# Mutating a minibinder against an Elizabethkingia WG repeat-containing protein

Target sequence: MAIVLDSKEGWIGIDKKGTIILRPYIYDNGPDYVEEGLFRFTEGKKIGFANLNGVKIITAQFDFVTPFKDGLAEYYIGGERIYENGKTAAQIDKDGGSLEDLHWSWGENVTEYGYINKSGQRFKEIISLKKGVRQAITFQNKKILLDKKGQVIKKY

Starting binder sequence: GHMFAYFKLIRKLRLLIEEINESTADEYKSLKKQAKKIFKEIVKAFKAMKDDDDDDDKDEKKKKMLKQLEERIKILKEIVEEYLEEEEKELN

Predicted complex (target, then binder):
Amino acid sequence: MAIVLDSKEGWIGIDKKGTIILRPYIYDNGPDYVEEGLFRFTEGKKIGFANLNGVKIITAQFDFVTPFKDGLAEYYIGGERIYENGKTAAQIDKDGGSLEDLHWSWGENVTEYGYINKSGQRFKEIISLKKGVRQAITFQNKKILLDKKGQVIKKY
Amino acid sequence: GHMFAYFKLIRKLRLLIEEINESTADEYKSLKKQAKKIFKEIVKAFKAMKDDDDDDDKDEKKKKMLKQLEERIKILKEIVEEYLEEEEKELN
């Protein structure tokens, strides 16, 4: 797979035949950065993760999601971009402003927030402990441990 | 709005907990005070979020999310207090 800039389609991911197989998430005026072997891609308004071979490792299911760091990404279902001073895009447009070069974060009207690992497992909360150990709280309120790659540590 | 503020404060608290995990005995008391202060701000942001939700009586997804955020606050309180106390004991 190759990520290319097409004059008509913008940034696209293509296979060996030149067929569009994914559209990278656009960040910093270009295709998403690769973090921990994965990059974000879009299908409609939803975001997922693919590897450098163009394999969709996590399907497009999030309205927003961060890049992977230490094997986990923060995900949001629902919500919208909130710009400087807490304004939405609609509010800035109403005031005659421009969205260009404005900082934003995801928030407001979020209906689910959590963490996802590279295996697609979702967690409600992550607590960092000493020596890089992390405790995860599942959506069933169970406490489990994660390794440095975000994978569940089996108990014997 | 208030949910946006809540998420910013949550991220700030998590970064602070990581700093506490790497701190010396000399640093942990100051960092503990900061963690408690940020937690209080999280609670304030949540209460403000609840007070603004009087026109969404029919939005069951939003009600479910607010309930989950309240549960997270209870979890965060226990974890922050328990963790900081464990850290203090290890250093002493």

All structures and binding effects described here are computational predictions, with no experimental measurement behind them.

## Step 1: G1L

The binder's first residue, G1, sits in a loop and forms a backbone hydrogen bond with target E108. Replacing it with leucine leaves the modelled interface essentially unchanged. L1 keeps that bond, which needs no particular side chain, and adds a contact with target G86 that brings no evident benefit. The starting design remains the parent.

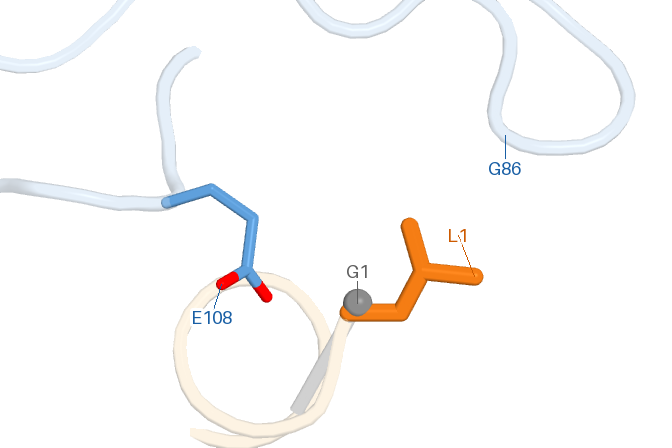
G1L near target G86 and E108, with the old side chain in gray, the new one in orange and target residues in blue. In every panel, a dashed line is a polar contact in that particular model; only those that persist from model to model count as bonds in the text.

## Step 2: F4L and N21V

Both mutations lie in binder helix 1. F4 rests against target I82, S105 and E108, while N21 touches L129 and hydrogen-bonds to the backbone of S128 and L129.

The pair brings a predicted gain and becomes the parent. L4 keeps I82 and S105, reaches W106 and forms a backbone-to-backbone hydrogen bond with G107, which binder M3 and F7 now also touch. V21 trades hydrogen bonds for packing against target L129 and K130. A smaller residue at position 4 may let the helix settle closer, and valine may suit the nonpolar L129, but their contributions cannot be separated here.

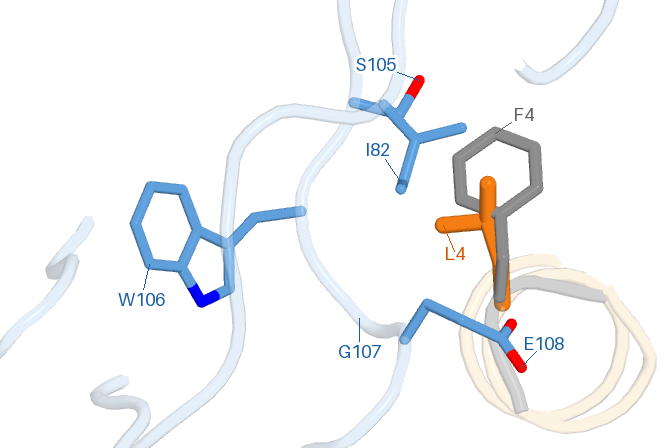
F4L with target I82, S105, W106, G107 and E108.

## Step 3: Y83F

Y83, in binder helix 3, lies against target L129, and the mutation removes only its hydroxyl. The modelled interface improves, so F83 is carried forward. The ring now meets target I127, as does binder I17, while V21 picks up S128. Without a polar tip, the ring probably fits better into this hydrophobic cluster, enough to outweigh a lost salt bridge between binder E87 and target K130.

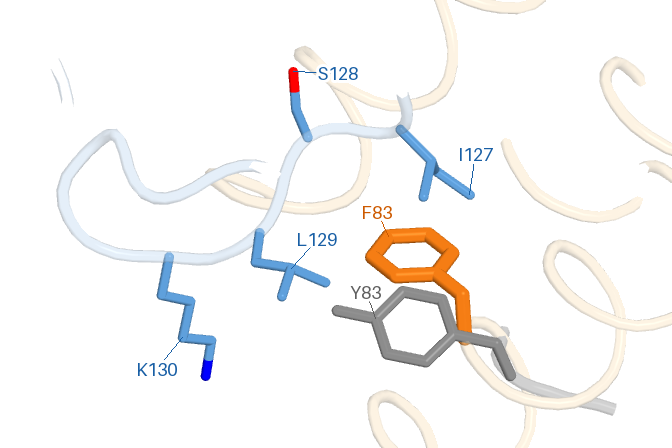
Y83F beside target I127, S128, L129 and K130.

## Step 4: V21Q

In the parent, binder V21 nestles against target S128, L129 and K130. Glutamine here is disfavored by the calculation, and valine stays. Q21 hydrogen-bonds to the L129 backbone, much as the original asparagine did, but binder I17 and F83 both lose target I127. A compact, nonpolar side chain seems to support the neighboring packing better than a longer, polar one.

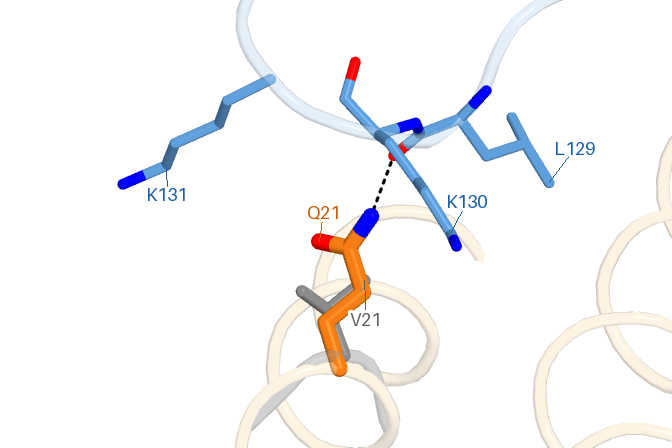
V21Q near target L129, K130 and K131, with the old binder superimposed on the new pose.

## Step 5: I10E and E82M

Binder I10, in helix 1, only grazes target Y113 and Y115. Binder E82, in helix 3, forms a salt bridge with target K143.

Together the mutations cause a large predicted loss and are discarded. E10 puts a negative charge near target E125, and M82 finds no lasting partner. Binder R14 also swaps its salt bridge from target E74 to E125. Charge repulsion and the missing K143 bridge are both plausible causes.

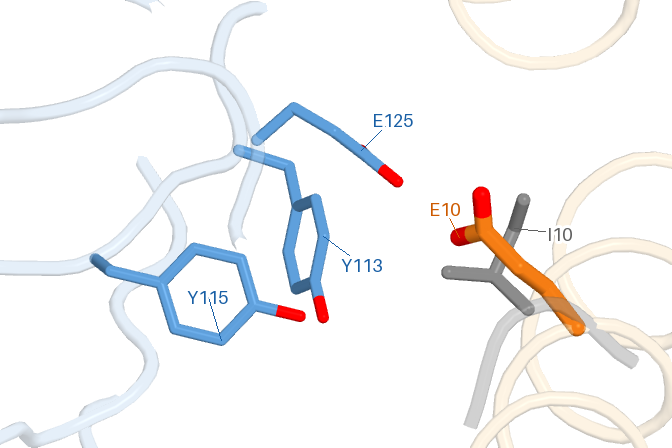
I10E with target Y113, Y115 and E125.

## Step 6: E82Q

This mutation keeps the shape of binder E82 but removes the charge that pairs with target K143. The result is expected to be a weaker binder, and the parent stands. Q82 hardly reaches the lysine, which suggests that the charge itself matters. The lost bridge may therefore account for part of the loss in step 5.

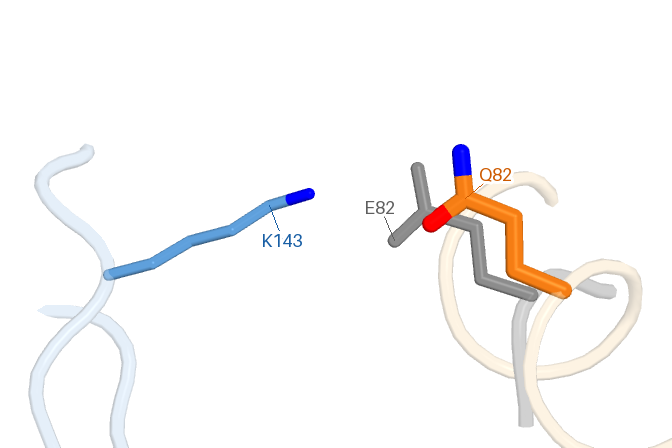
E82Q and target K143.

## Step 7: K61E and L76I

In binder helix 3, K61 leans on target T111 and L76 just brushes target E125. With both mutations the modelled interface deteriorates, so neither is kept. E61 still touches T111 and I76 sits more firmly against E125, but the binder's I17–I127, V21–S128 and E82–K143 contacts with the target disappear. Isoleucine branches at its beta carbon, which suits a helix less well and could shift the packing, though the charge reversal may equally be responsible.

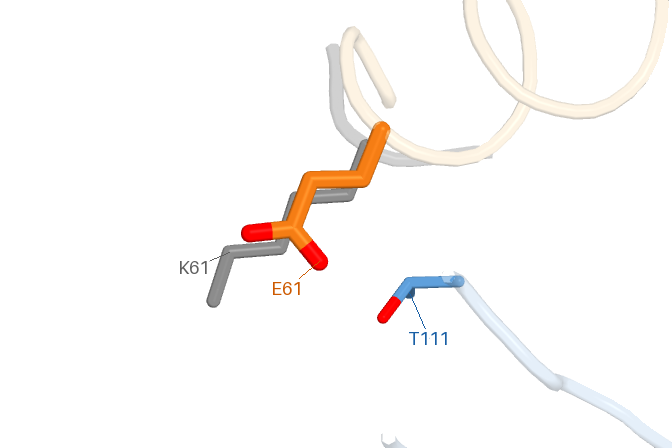
K61E beside target T111.

## Step 8: E78I and F83W

Binder E78, in helix 3, has no persistent partner on the target, while F83 rests on target I127. The calculation strongly disfavors this pair, and the parent is retained. I78 remains out of contact. W83 lies against L129, as tyrosine did, and binder I17 loses I127. The larger ring may not fit where phenylalanine does, although an effect of E78I cannot be excluded.

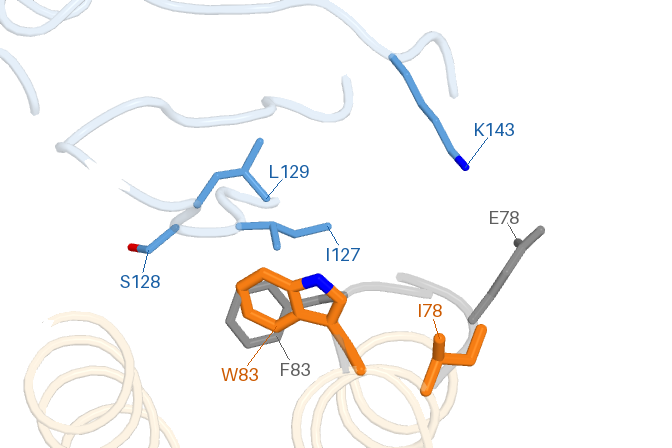
F83W and E78I with target I127, S128, L129 and K143.

## Step 9: G1S and L76V

Binder G1 has its backbone hydrogen bond to target E108, and L76 lightly touches target E125. The combination gives a large predicted loss and is dropped.

S1 hydrogen-bonds to E108 and V76 contacts E125, but binder L4 loses its backbone bond to E108 and M3 loses target N109. Position 1 tolerated leucine, and both variants with a beta-branched residue at 76 fare poorly, so suspicion falls on valine. Neither mutation is tested alone, however, and serine could be disturbing the N-terminal contacts.

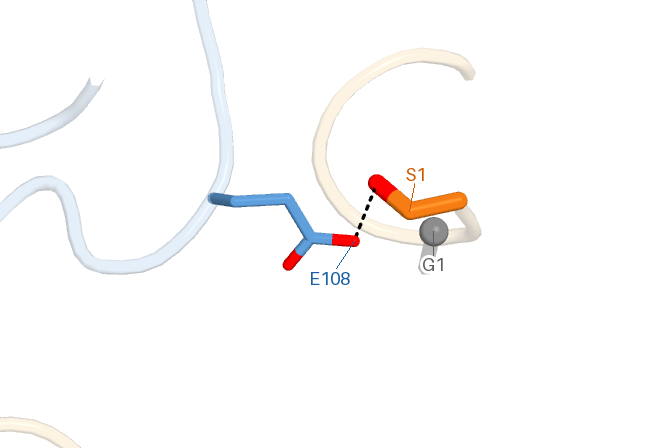
G1S next to target E108.

## Step 10: I79M

I79, in binder helix 3, packs against target I127 and I137. Methionine is favored by the calculation, and this design becomes the parent. M79 keeps both isoleucines and extends to target E125, I126 and Q135. Its longer, flexible side chain probably follows the surface of these strands more closely while remaining hydrophobic.

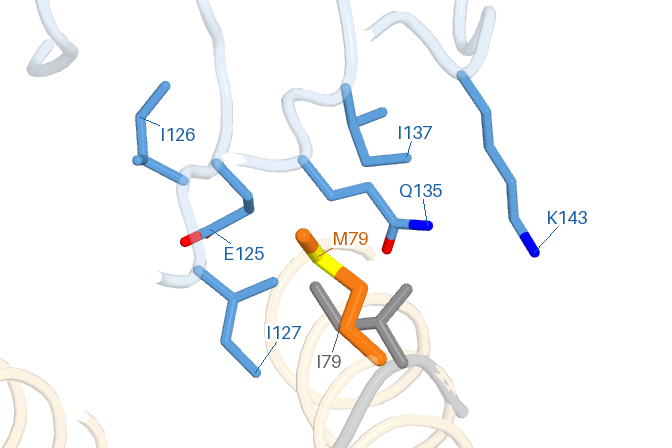
I79M among target E125, I126, I127, Q135, I137 and K143.

## Step 11: M65Y

Binder M65, also in helix 3, covers target V110 and T111. Tyrosine produces a predicted loss, so methionine stays. Y65 touches the same residues, while binder K61 loses T111. The rigid ring may crowd its neighbor without reaching any new surface.

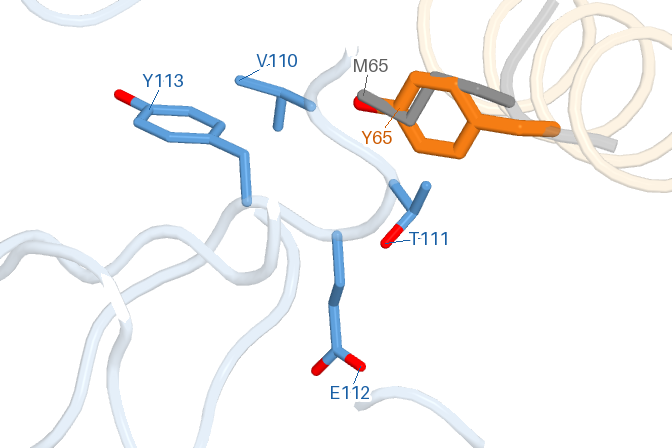
M65Y with target V110, T111, E112 and Y113.

## Step 12: L4I

Binder L4 contacts target I82, S105 and G107, with backbone hydrogen bonds to G107 and E108. Isoleucine makes no appreciable difference to predicted binding, and the parent keeps leucine. I4 adds packing against W106 and E108 but lacks the G107 hydrogen bond, so the changes may roughly cancel.

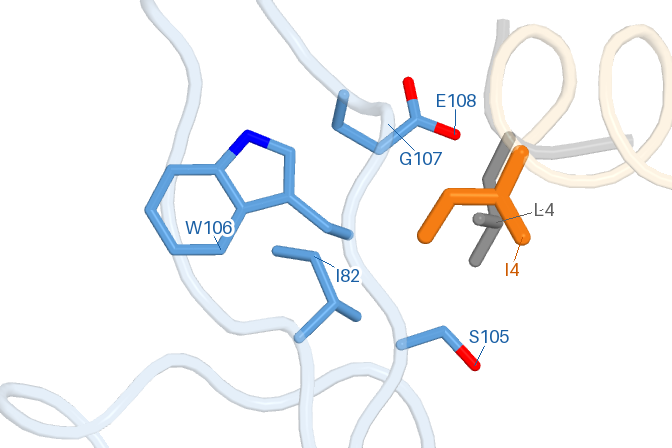
L4I against target I82, S105, W106, G107 and E108.

## Step 13: E90A

Near the end of binder helix 3, E90 forms a salt bridge with target K130. The calculation is indifferent to alanine here, and the parent is unchanged. A90 makes no lasting contact, so the bridge appears dispensable, unlike that of E82. An ion pair near a helix end may be mobile and well solvated, and so contribute little.

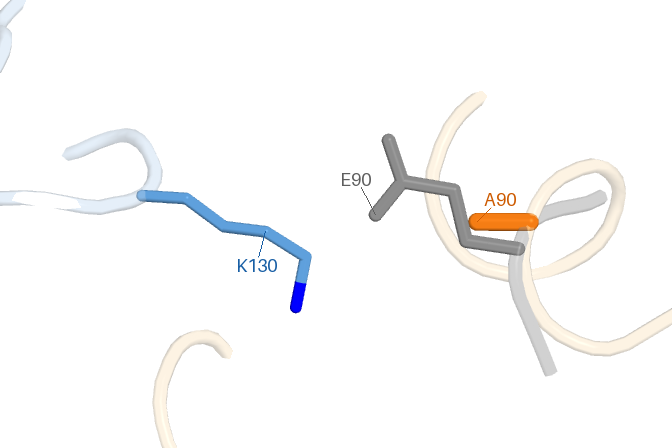
E90A and target K130.

## Step 14: R72M

R72, in binder helix 3, hydrogen-bonds to target Y113 and to the backbone of Y113 and K124. It also lies along these residues and forms a salt bridge with E125.

The methionine variant is expected to be a much weaker binder and is set aside. M72 still touches K124 and E125, but the polar network is gone, and binder M79 loses E125 and I126. Binder R14 picks up Y113 and E125 without making up the difference. The site appears to need arginine's charge and hydrogen-bond donors as well as its length.

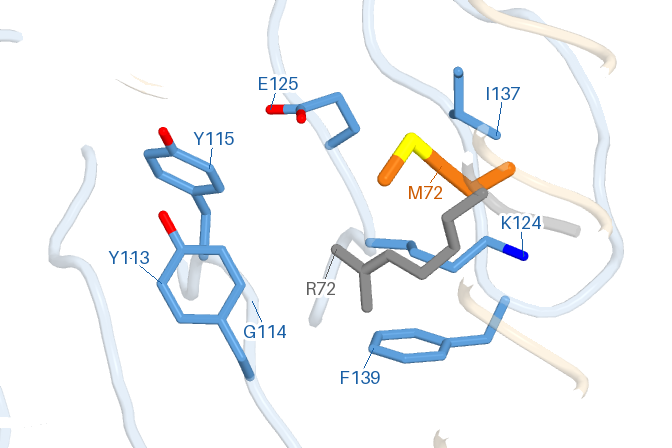
R72M surrounded by target Y113, G114, Y115, K124, E125, I137 and F139.

## Step 15: L4R and E71N

Binder L4 sits against target I82, S105 and G107. Binder E71, in helix 3, forms a salt bridge with target K124 and a hydrogen bond with N141.

Predicted binding stays about level, and the parent is kept. R4 retains I82 and hydrogen-bonds to S105, while N71 only skims its partners. Binder Y6 gains a hydrogen bond to target Y113. Both positions may be tolerant, or a gain at one may mask a loss at the other.

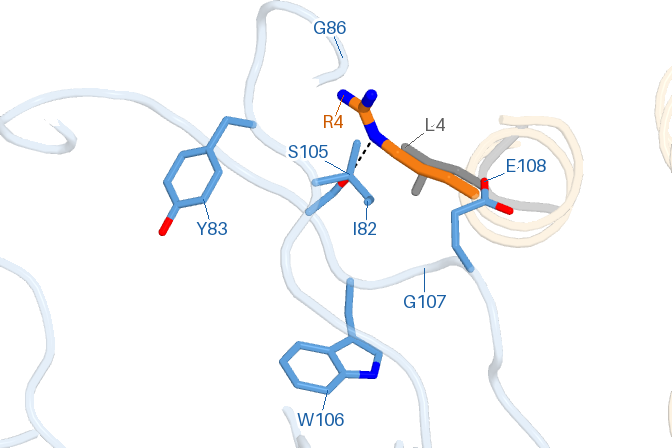
L4R with target I82, Y83, G86, S105, W106, G107 and E108.

## Step 16: E18K

Binder E18, in helix 1, makes only glancing contact with target S128. Reversing its charge gives neither a predicted gain nor a loss, so glutamate stays. K18 forms a salt bridge with target D70 and rests against S128. The cost of ordering and desolvating a flexible lysine may offset what these contacts provide.

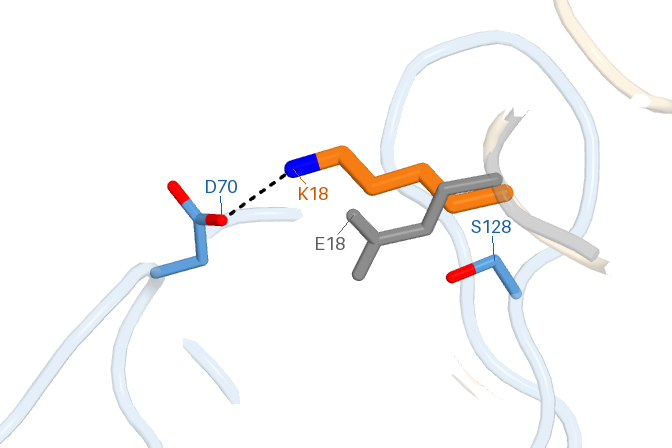
E18K near target D70 and S128.

## The best design

The best design comes from step 10 and carries F4L, N21V, I79M and Y83F. It is expected to be a much stronger binder than the starting design, and its interface is predicted with confidence.

Final binder sequence: GHMLAYFKLIRKLRLLIEEIVESTADEYKSLKKQAKKIFKEIVKAFKAMKDDDDDDDKDEKKKKMLKQLEERIKILKEMVEEFLEEEEKELN

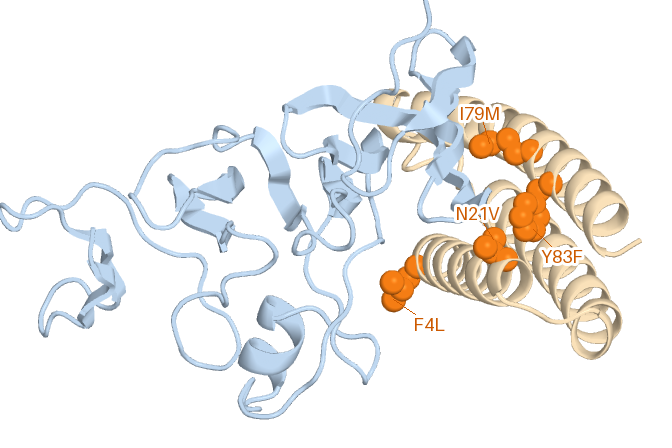
The whole final complex, with the target in pale blue, the binder in pale orange and side chains that differ from the start as orange spheres.

## What this target wants from a binder

The predictions favor well-fitted hydrophobic side chains over target I127, L129 and I137. That means a flexible methionine at binder position 79, phenylalanine at 83 and a compact valine at 21, with I17 and I75 alongside. Methionine is also preferred to tyrosine at 65, over target V110 and T111.

Among the binder's charged residues, the calculations most clearly support R72, facing target Y113, K124 and E125, and E82, facing K143. Salt bridges from positions 18 and 90 matter little. Binder M3, L4 and F7 cover the target's loop around G107, with some latitude at position 4, while R11 and R14 pair with target E74. M3, F7, R11 and R14 are never mutated, so their importance is inferred from contacts alone.

The predictions argue against neutralizing binder positions 72 or 82, and against glutamine at 21 or tyrosine at 65 or 83. Less certainly, because they appear only in paired mutations, it is best to avoid an acid at 10, tryptophan at 83 and beta-branched residues at 76.